The target is a polyketide cyclase/dehydrase/lipid transport protein from Alteromonadales.

Target sequence: MEFSIVSSISNNSLRFSSLEPEYVTVDLSGVVSASVRVCTYTDENGISNWLNKLASFSKPWKSVIEWQSLESQFSISATCSSLGEVRLSFQLSDMHGHPEEWHVTSSILTDFGQLPVLAKQAERFFNHART

Starting antibody Fv, numbered sequentially along each chain: VH: QVQLQESGPGLVAPSQSLSITCTVSGFSLTRYSVNWVRQPPGKGLEWLGMIKPNGDKIYNSALKSRLSISKDNSKSQVFLKMNSLHTDDTARYYCARSNGSVIVYWGQGTTVTVSS VL: DIVLTQSPASLSASVGETVTITCRASGNIRGFLAWYQQKQGKSPQLLVYYADDLEDGVPSRFSGSGSGTQYSLKINSLQPDDFGSYYCQHFLNTSTFGGGTKLEIK

Co-folded model of the target and the binder:
């Protein structure tokens, strides 16, 4: 079972898979490829709740709305233009404190009108292991 | 300047296929979605579908079995094909650009008549 | 599929009057609604997006409102240039237009 956020303008995507009680695998695909196992301890529904918050607005919001994992392997923020152009900016990182520590920063564009669908898909994915 | 211009066959026989080309300028099809909308004479607007910058398509569910939307990014062209035409498909056909999910820029439209 | 029902289908009013056009959705569209004006022989023009945000260049005598399943477009102090047809459109996932409202100036 998996959940993906696919860019409306390119083949870039974030894929969430291999859901475990305290972990999820996050894959960036497209021009750049990266993979990290993200610790979700203390906030295992955090990504789903963040998407639900974005989907709850009746019109484009004006702030930056963000979430990050406990160990900072994954952080993501969302901005929205007045016409509903959504930018999801994120960082994947791993090997913290190791000489080969790495970071990848990128973005995925989507639409305000698609956020309810994304939130529903994320809810199904992150809740499937509990039922 | 953002411009969209539709070009179609004018007259088409029933049961045949309709092909319309939308030629765009002032923006890239790799950045913005394009919608197709039609308007029968004296009637309201009907959304037909859209193609996203990445090539994904969404269709009006009532018409999706007869519709195909495609594009050529390098030629700045979007294509609408509709099969199995009926006289009820007589309309002015528009292409229109979205910013996000909101349609902002419209072409002039092209009239297609489906008649024997 | 969400159906939009506009009322009235047609309306006659005098210059200077205030009119309200309504758009009812068959399901909750969460404010994902736009209004368009179409003058005779012309393409539609965006007036309002996300229920109540005016497009740049649209006179402030136009206003949108509503939430859930009930939406309205209000035109204060009608001008001769305001006659034509008005359409609501939802854009939650897919898209649908309302049936339209023809506004004629007396």

All structures here are computed, and the effects on binding are predictions that have not been tested by experiment.

The first mutant changes light glycine 31 to threonine, and the modelled interaction gets stronger. The starting design cannot be placed reliably on the target, so there are no earlier contacts for comparison. In the mutant, this CDR-L1 residue rests against target Ser58 and forms a hydrogen bond to its backbone. Glycine has no side chain, and threonine probably helps by offering a small polar group to an exposed target loop. The mutation is carried forward.

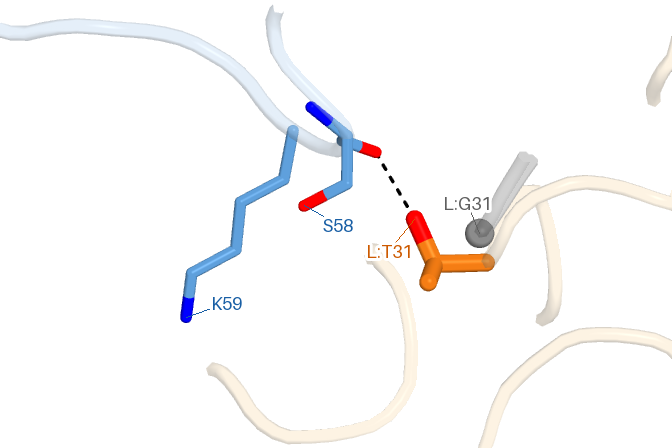
Light glycine 31 to threonine near target Ser58 and Lys59, with the old side chain in gray, the new one in orange and target residues in blue. Throughout, dashed lines are the polar contacts of just the one model drawn; the discussion ignores those that don't recur across predictions.

Mutating heavy proline 53 to threonine weakens the modelled interaction relative to the best design so far. Pro53, in CDR-H2, lies against target Ile9, whereas the mutant has no dependable placement. Threonine may be a poorer partner for this nonpolar side chain, while being too short to reach other groups in compensation. Proline is retained.

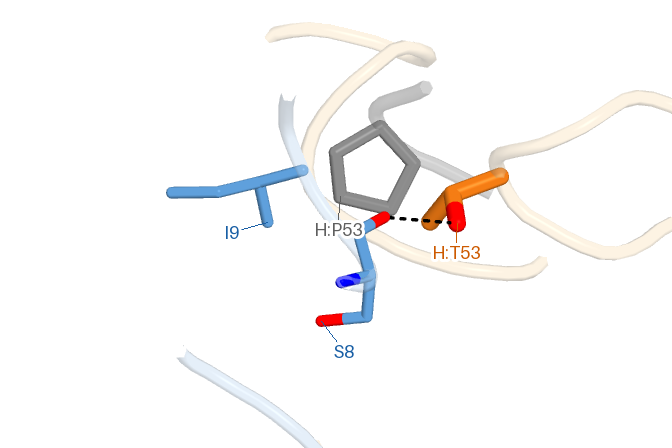
Heavy proline 53 to threonine, shown with target Ser8 and Ile9.

With heavy valine 102 changed to isoleucine, the modelled interaction stays about the same. Both residues make a hydrophobic contact from CDR-H3 to target Leu83. The site appears to accommodate one more carbon without profiting from it, and valine stays.

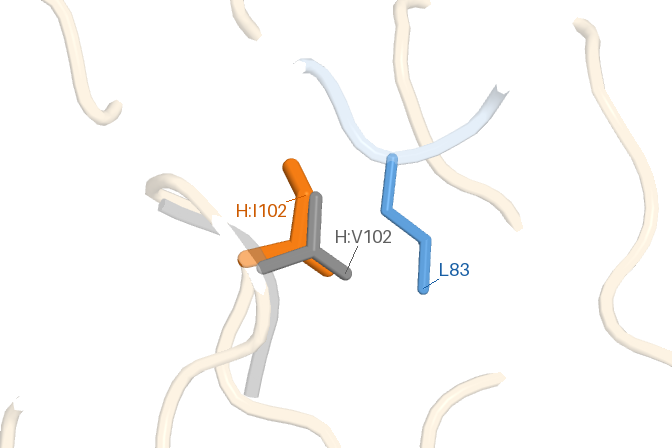
Heavy valine 102 to isoleucine beside target Leu83.

Light tyrosine 49 to arginine makes the modelled interaction much weaker. Although it is a framework residue, Tyr49 is part of the interface, lying against target Ser82 and Leu83 and forming a hydrogen bond to Ser82. With arginine, the complex has no well-defined arrangement. A flexible, charged side chain is probably a poor substitute for a flat ring next to the leucine, and the mutation is discarded.

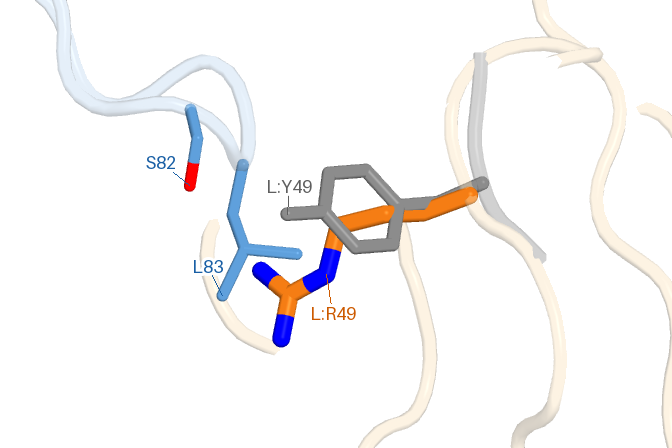
Light tyrosine 49 to arginine, overlaid on the earlier design's pose, with target Ser82 and Leu83.

The modelled interaction gets weaker when light aspartate 53 is mutated to serine. Asp53, in CDR-L2, forms a salt bridge with target Lys59, and the mutant cannot be positioned with confidence. Serine is polar but shorter and uncharged, which suggests that the negative charge is what matters opposite this lysine. Aspartate is kept.

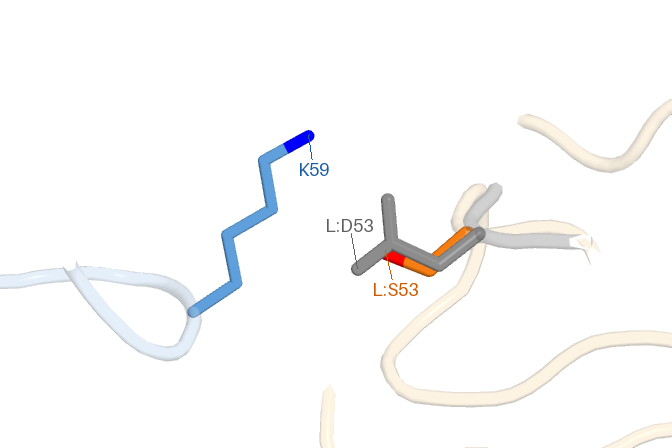
Light aspartate 53 to serine, with target Lys59.

Heavy asparagine 99 to methionine gives a much weaker modelled interaction. Asn99, in CDR-H3, sits against target Leu83, and the methionine mutant finds no reliable binding orientation. A hydrophobic residue might seem a natural partner for leucine, but methionine is also longer and lacks the polar amide. The position may need a compact polar side chain to fit the space or support the loop's shape, so asparagine remains.

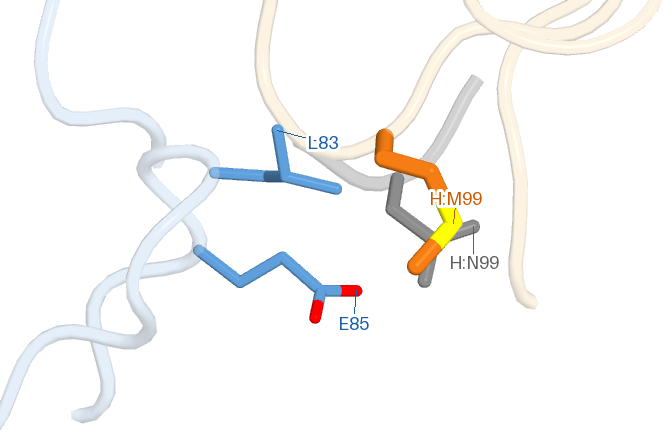
Heavy asparagine 99 to methionine near target Leu83 and Glu85.

Changing heavy asparagine 54 to tyrosine also weakens the modelled interaction sharply. Asn54, in CDR-H2, lies along target Ser8, Ile9 and Ser10. It forms a hydrogen bond to the backbone of target Ser7, and its own backbone pairs with that of target Ser8. The mutant's placement is uncertain. So close an approach between backbones probably leaves little room for a bulky ring, and the mutation is dropped.

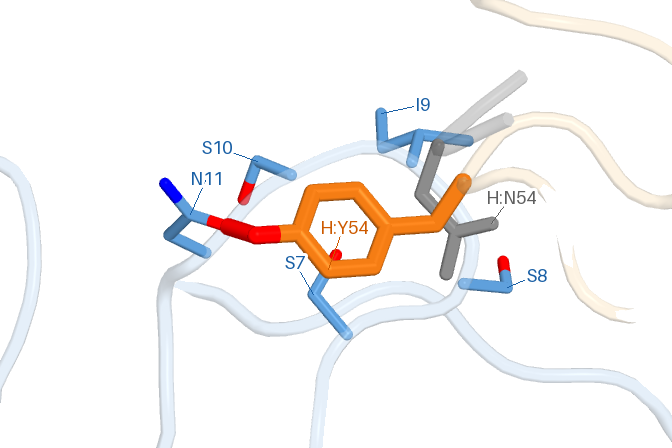
Heavy asparagine 54 to tyrosine alongside target Ser7 through Asn11.

For light arginine 30 to leucine, the result is a much weaker modelled interaction. Arg30, in CDR-L1, forms a hydrogen bond to the backbone of target Ala55, and the leucine mutant does not settle into a credible complex. Arginine can donate hydrogen bonds to backbone carbonyls at the end of a long reach. Leucine cannot, which is the likely cause of the loss, and arginine is retained.

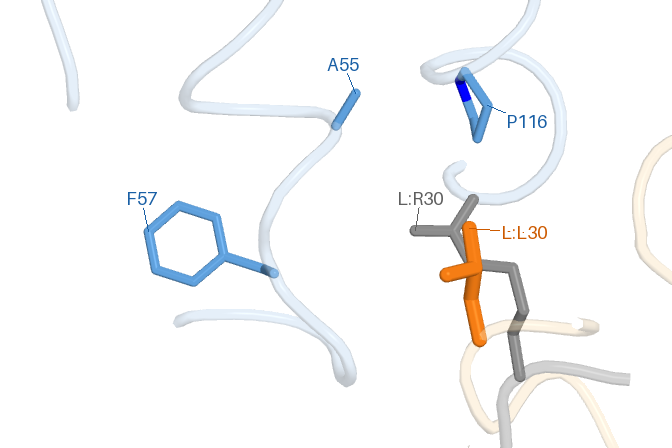
Light arginine 30 to leucine, with target Ala55, Phe57 and Pro116.

Mutating heavy glycine 100 to serine strengthens the modelled interaction. Gly100, in CDR-H3, only grazes target Leu83, Gly84, Glu85 and Asp111. Serine fits against target Gly84 and forms hydrogen bonds to its backbone and to target Asp111. Two contacts appear elsewhere: a salt bridge from heavy Arg31 to target Glu85, and a hydrogen bond from light Tyr50 to the backbone of target Leu83. The small hydroxyl side chain seems to fill a polar gap and help seat neighboring loops. This mutant becomes the best design so far.

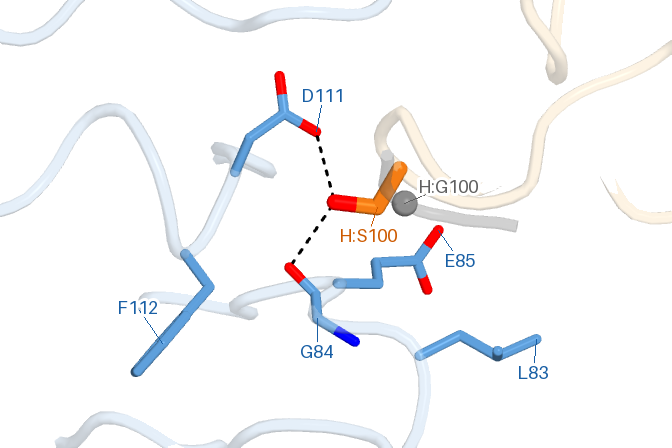
Heavy glycine 100 to serine among target Leu83, Gly84, Glu85, Asp111 and Phe112.

Light tyrosine 49 to aspartate leaves the modelled interaction much weaker. In the best design so far, Tyr49 still lies against target Ser82 and Leu83, although without its earlier hydrogen bond. The aspartate mutant has no trustworthy placement. Both a positive and a negative replacement are now disfavored, suggesting that the problem is the loss of the ring or a full charge of either sign beside the leucine. The mutation is not kept.

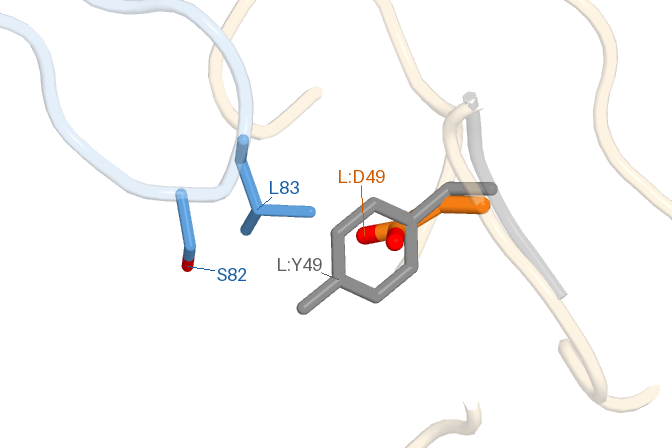
Light tyrosine 49 to aspartate, overlaid on the earlier design's pose, with target Ser82 and Leu83.

When light arginine 30 is changed to tyrosine, the modelled interaction gets weaker. Arg30 at this stage forms hydrogen bonds to the backbones of target Ala55 and Phe57. Tyrosine makes neither and only brushes target Ser58. Together with the leucine mutant, this suggests that bulk cannot replace arginine's flexible reach and multiple hydrogen bond donors. Arginine again stays.

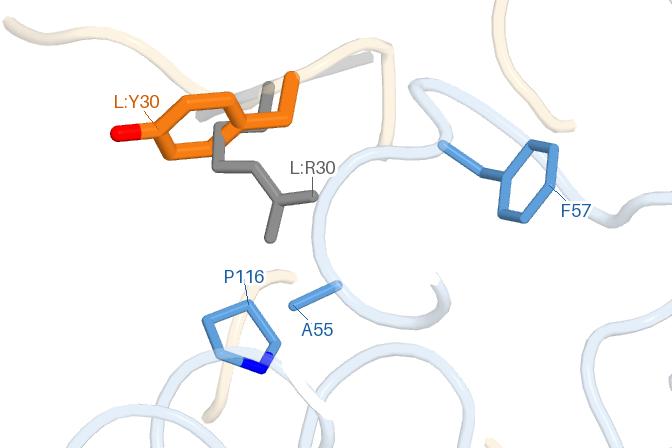
Light arginine 30 to tyrosine near target Ala55, Phe57 and Pro116.

Heavy proline 53 to arginine leaves the modelled interaction essentially unchanged. Arginine preserves the contact with target Ile9 and adds a hydrogen bond to target Ser8 and salt bridges to target Glu85 and Asp111. Elsewhere, heavy Arg31 comes to rest on target Ile9, and heavy Ser100 trades its hydrogen bond to the backbone of target Gly84 for one to that of target Glu85. Light Tyr50 loses its hydrogen bond to target Leu83. The losses, along with the cost of ordering and desolvating a long charged side chain, may offset the gains. Proline is evidently not the only residue tolerated here, but it is retained.

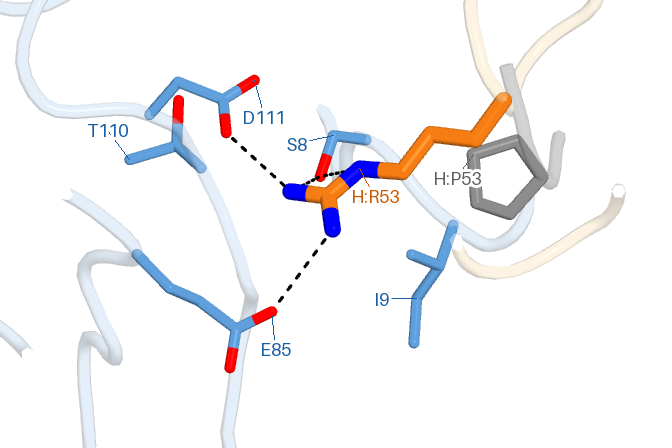
Heavy proline 53 to arginine, with target Ser8, Ile9, Glu85, Thr110 and Asp111.

The modelled interaction gets stronger with heavy asparagine 99 mutated to aspartate. The residue contacts target Leu83 both before and after, so its own contacts do not explain the gain. The neighboring heavy Ser100, however, acquires a hydrogen bond to the backbone of target Glu85. Unlike methionine, aspartate keeps the size and polar character of asparagine, and it may subtly adjust CDR-H3. The mutation is carried forward.

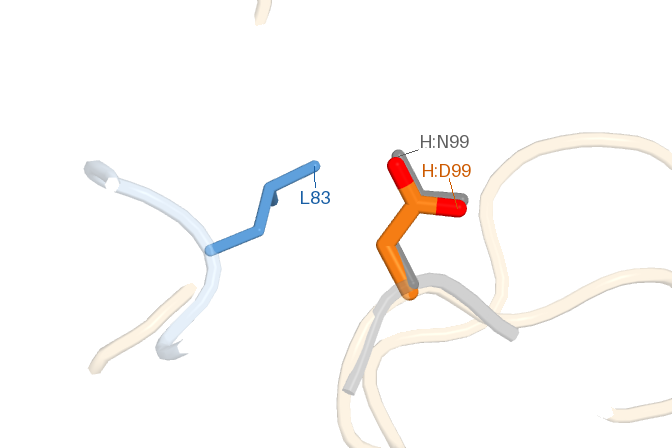
Heavy asparagine 99 to aspartate beside target Leu83.

Light tyrosine 49 to histidine strengthens the modelled interaction. Histidine lies against target Ser82 and Leu83 as tyrosine does, while heavy Asn54 loses its hydrogen bond to the backbone of target Ser7 and its packing against target Ser8 and Ile9. These changes do not account for the improvement. Still, histidine is a flat and usually uncharged ring, which fits the inference that this site prefers a ring to the charged side chains of arginine and aspartate. The mutation is kept.

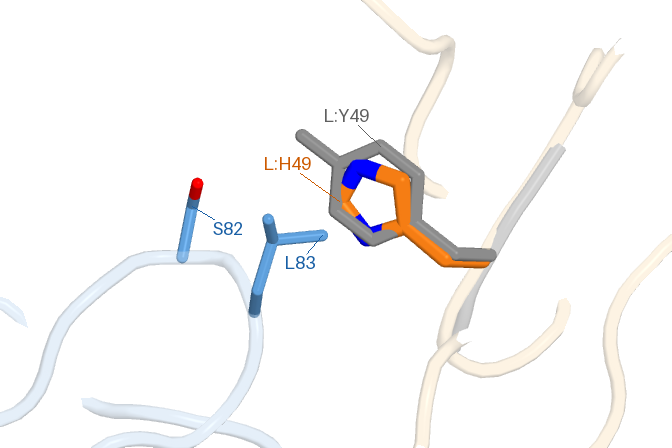
Light tyrosine 49 to histidine, with target Ser82 and Leu83.

This last mutant is the best design overall. It combines light glycine 31 to threonine, heavy glycine 100 to serine, heavy asparagine 99 to aspartate and light tyrosine 49 to histidine. Its modelled interaction is much stronger than that of the starting design, although confidence in the predicted interface is only moderate.

Final sequence: VH: QVQLQESGPGLVAPSQSLSITCTVSGFSLTRYSVNWVRQPPGKGLEWLGMIKPNGDKIYNSALKSRLSISKDNSKSQVFLKMNSLHTDDTARYYCARSDSSVIVYWGQGTTVTVSS VL: DIVLTQSPASLSASVGETVTITCRASGNIRTFLAWYQQKQGKSPQLLVHYADDLEDGVPSRFSGSGSGTQYSLKINSLQPDDFGSYYCQHFLNTSTFGGGTKLEIK

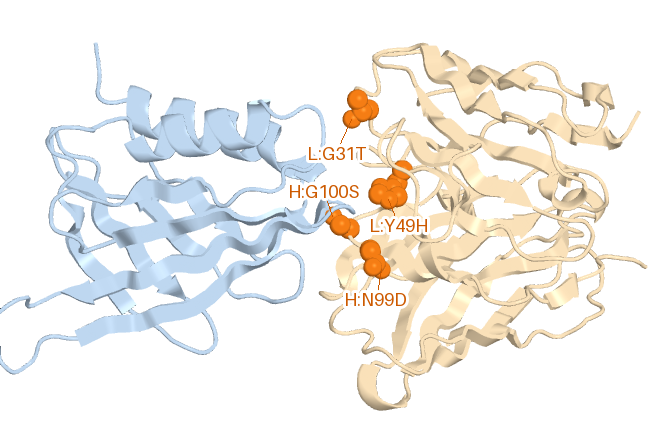
The final complex, with the target in pale blue, the antibody in pale orange and the side chains that differ from the start as orange spheres.

The predictions favor a binder that surrounds target Leu83. Heavy Asp99, Val102 and Val104 and light His49 and Tyr50 all contact it, and light Tyr50 also bonds to its backbone and extends to target Lys59, Pro60, Gly84 and Phe112. The preferred side chains are a largely uncharged ring at light 49, a short polar one at heavy 99, ideally aspartate, and valine or isoleucine at heavy 102. Nearby, light Phe32 covers target Phe112 and Gly113, light Leu92 meets target Gly113, and heavy Pro53 rests on target Ile9.

Around this center, the models favor small hydroxyl residues and matched charges. Serine at heavy 100 bonds to the backbone of target Gly84 and to target Asp111, and threonine at light 31 bonds to the backbone of target Ser58. Light Asp52 and Asp53 pair with target Lys59, and heavy Arg31 pairs with target Glu85. Arginine at light 30 and asparagine at heavy 54 are also favored over the replacements tried, although neither is a prominent contact in the final model.

The predictions argue against arginine or aspartate at light 49, methionine at heavy 99, tyrosine at heavy 54, threonine at heavy 53, leucine or tyrosine at light 30, and removing the charge at light 53. Extra salt bridges from heavy 53 bring no net predicted gain, so new contacts are best judged together with those they displace.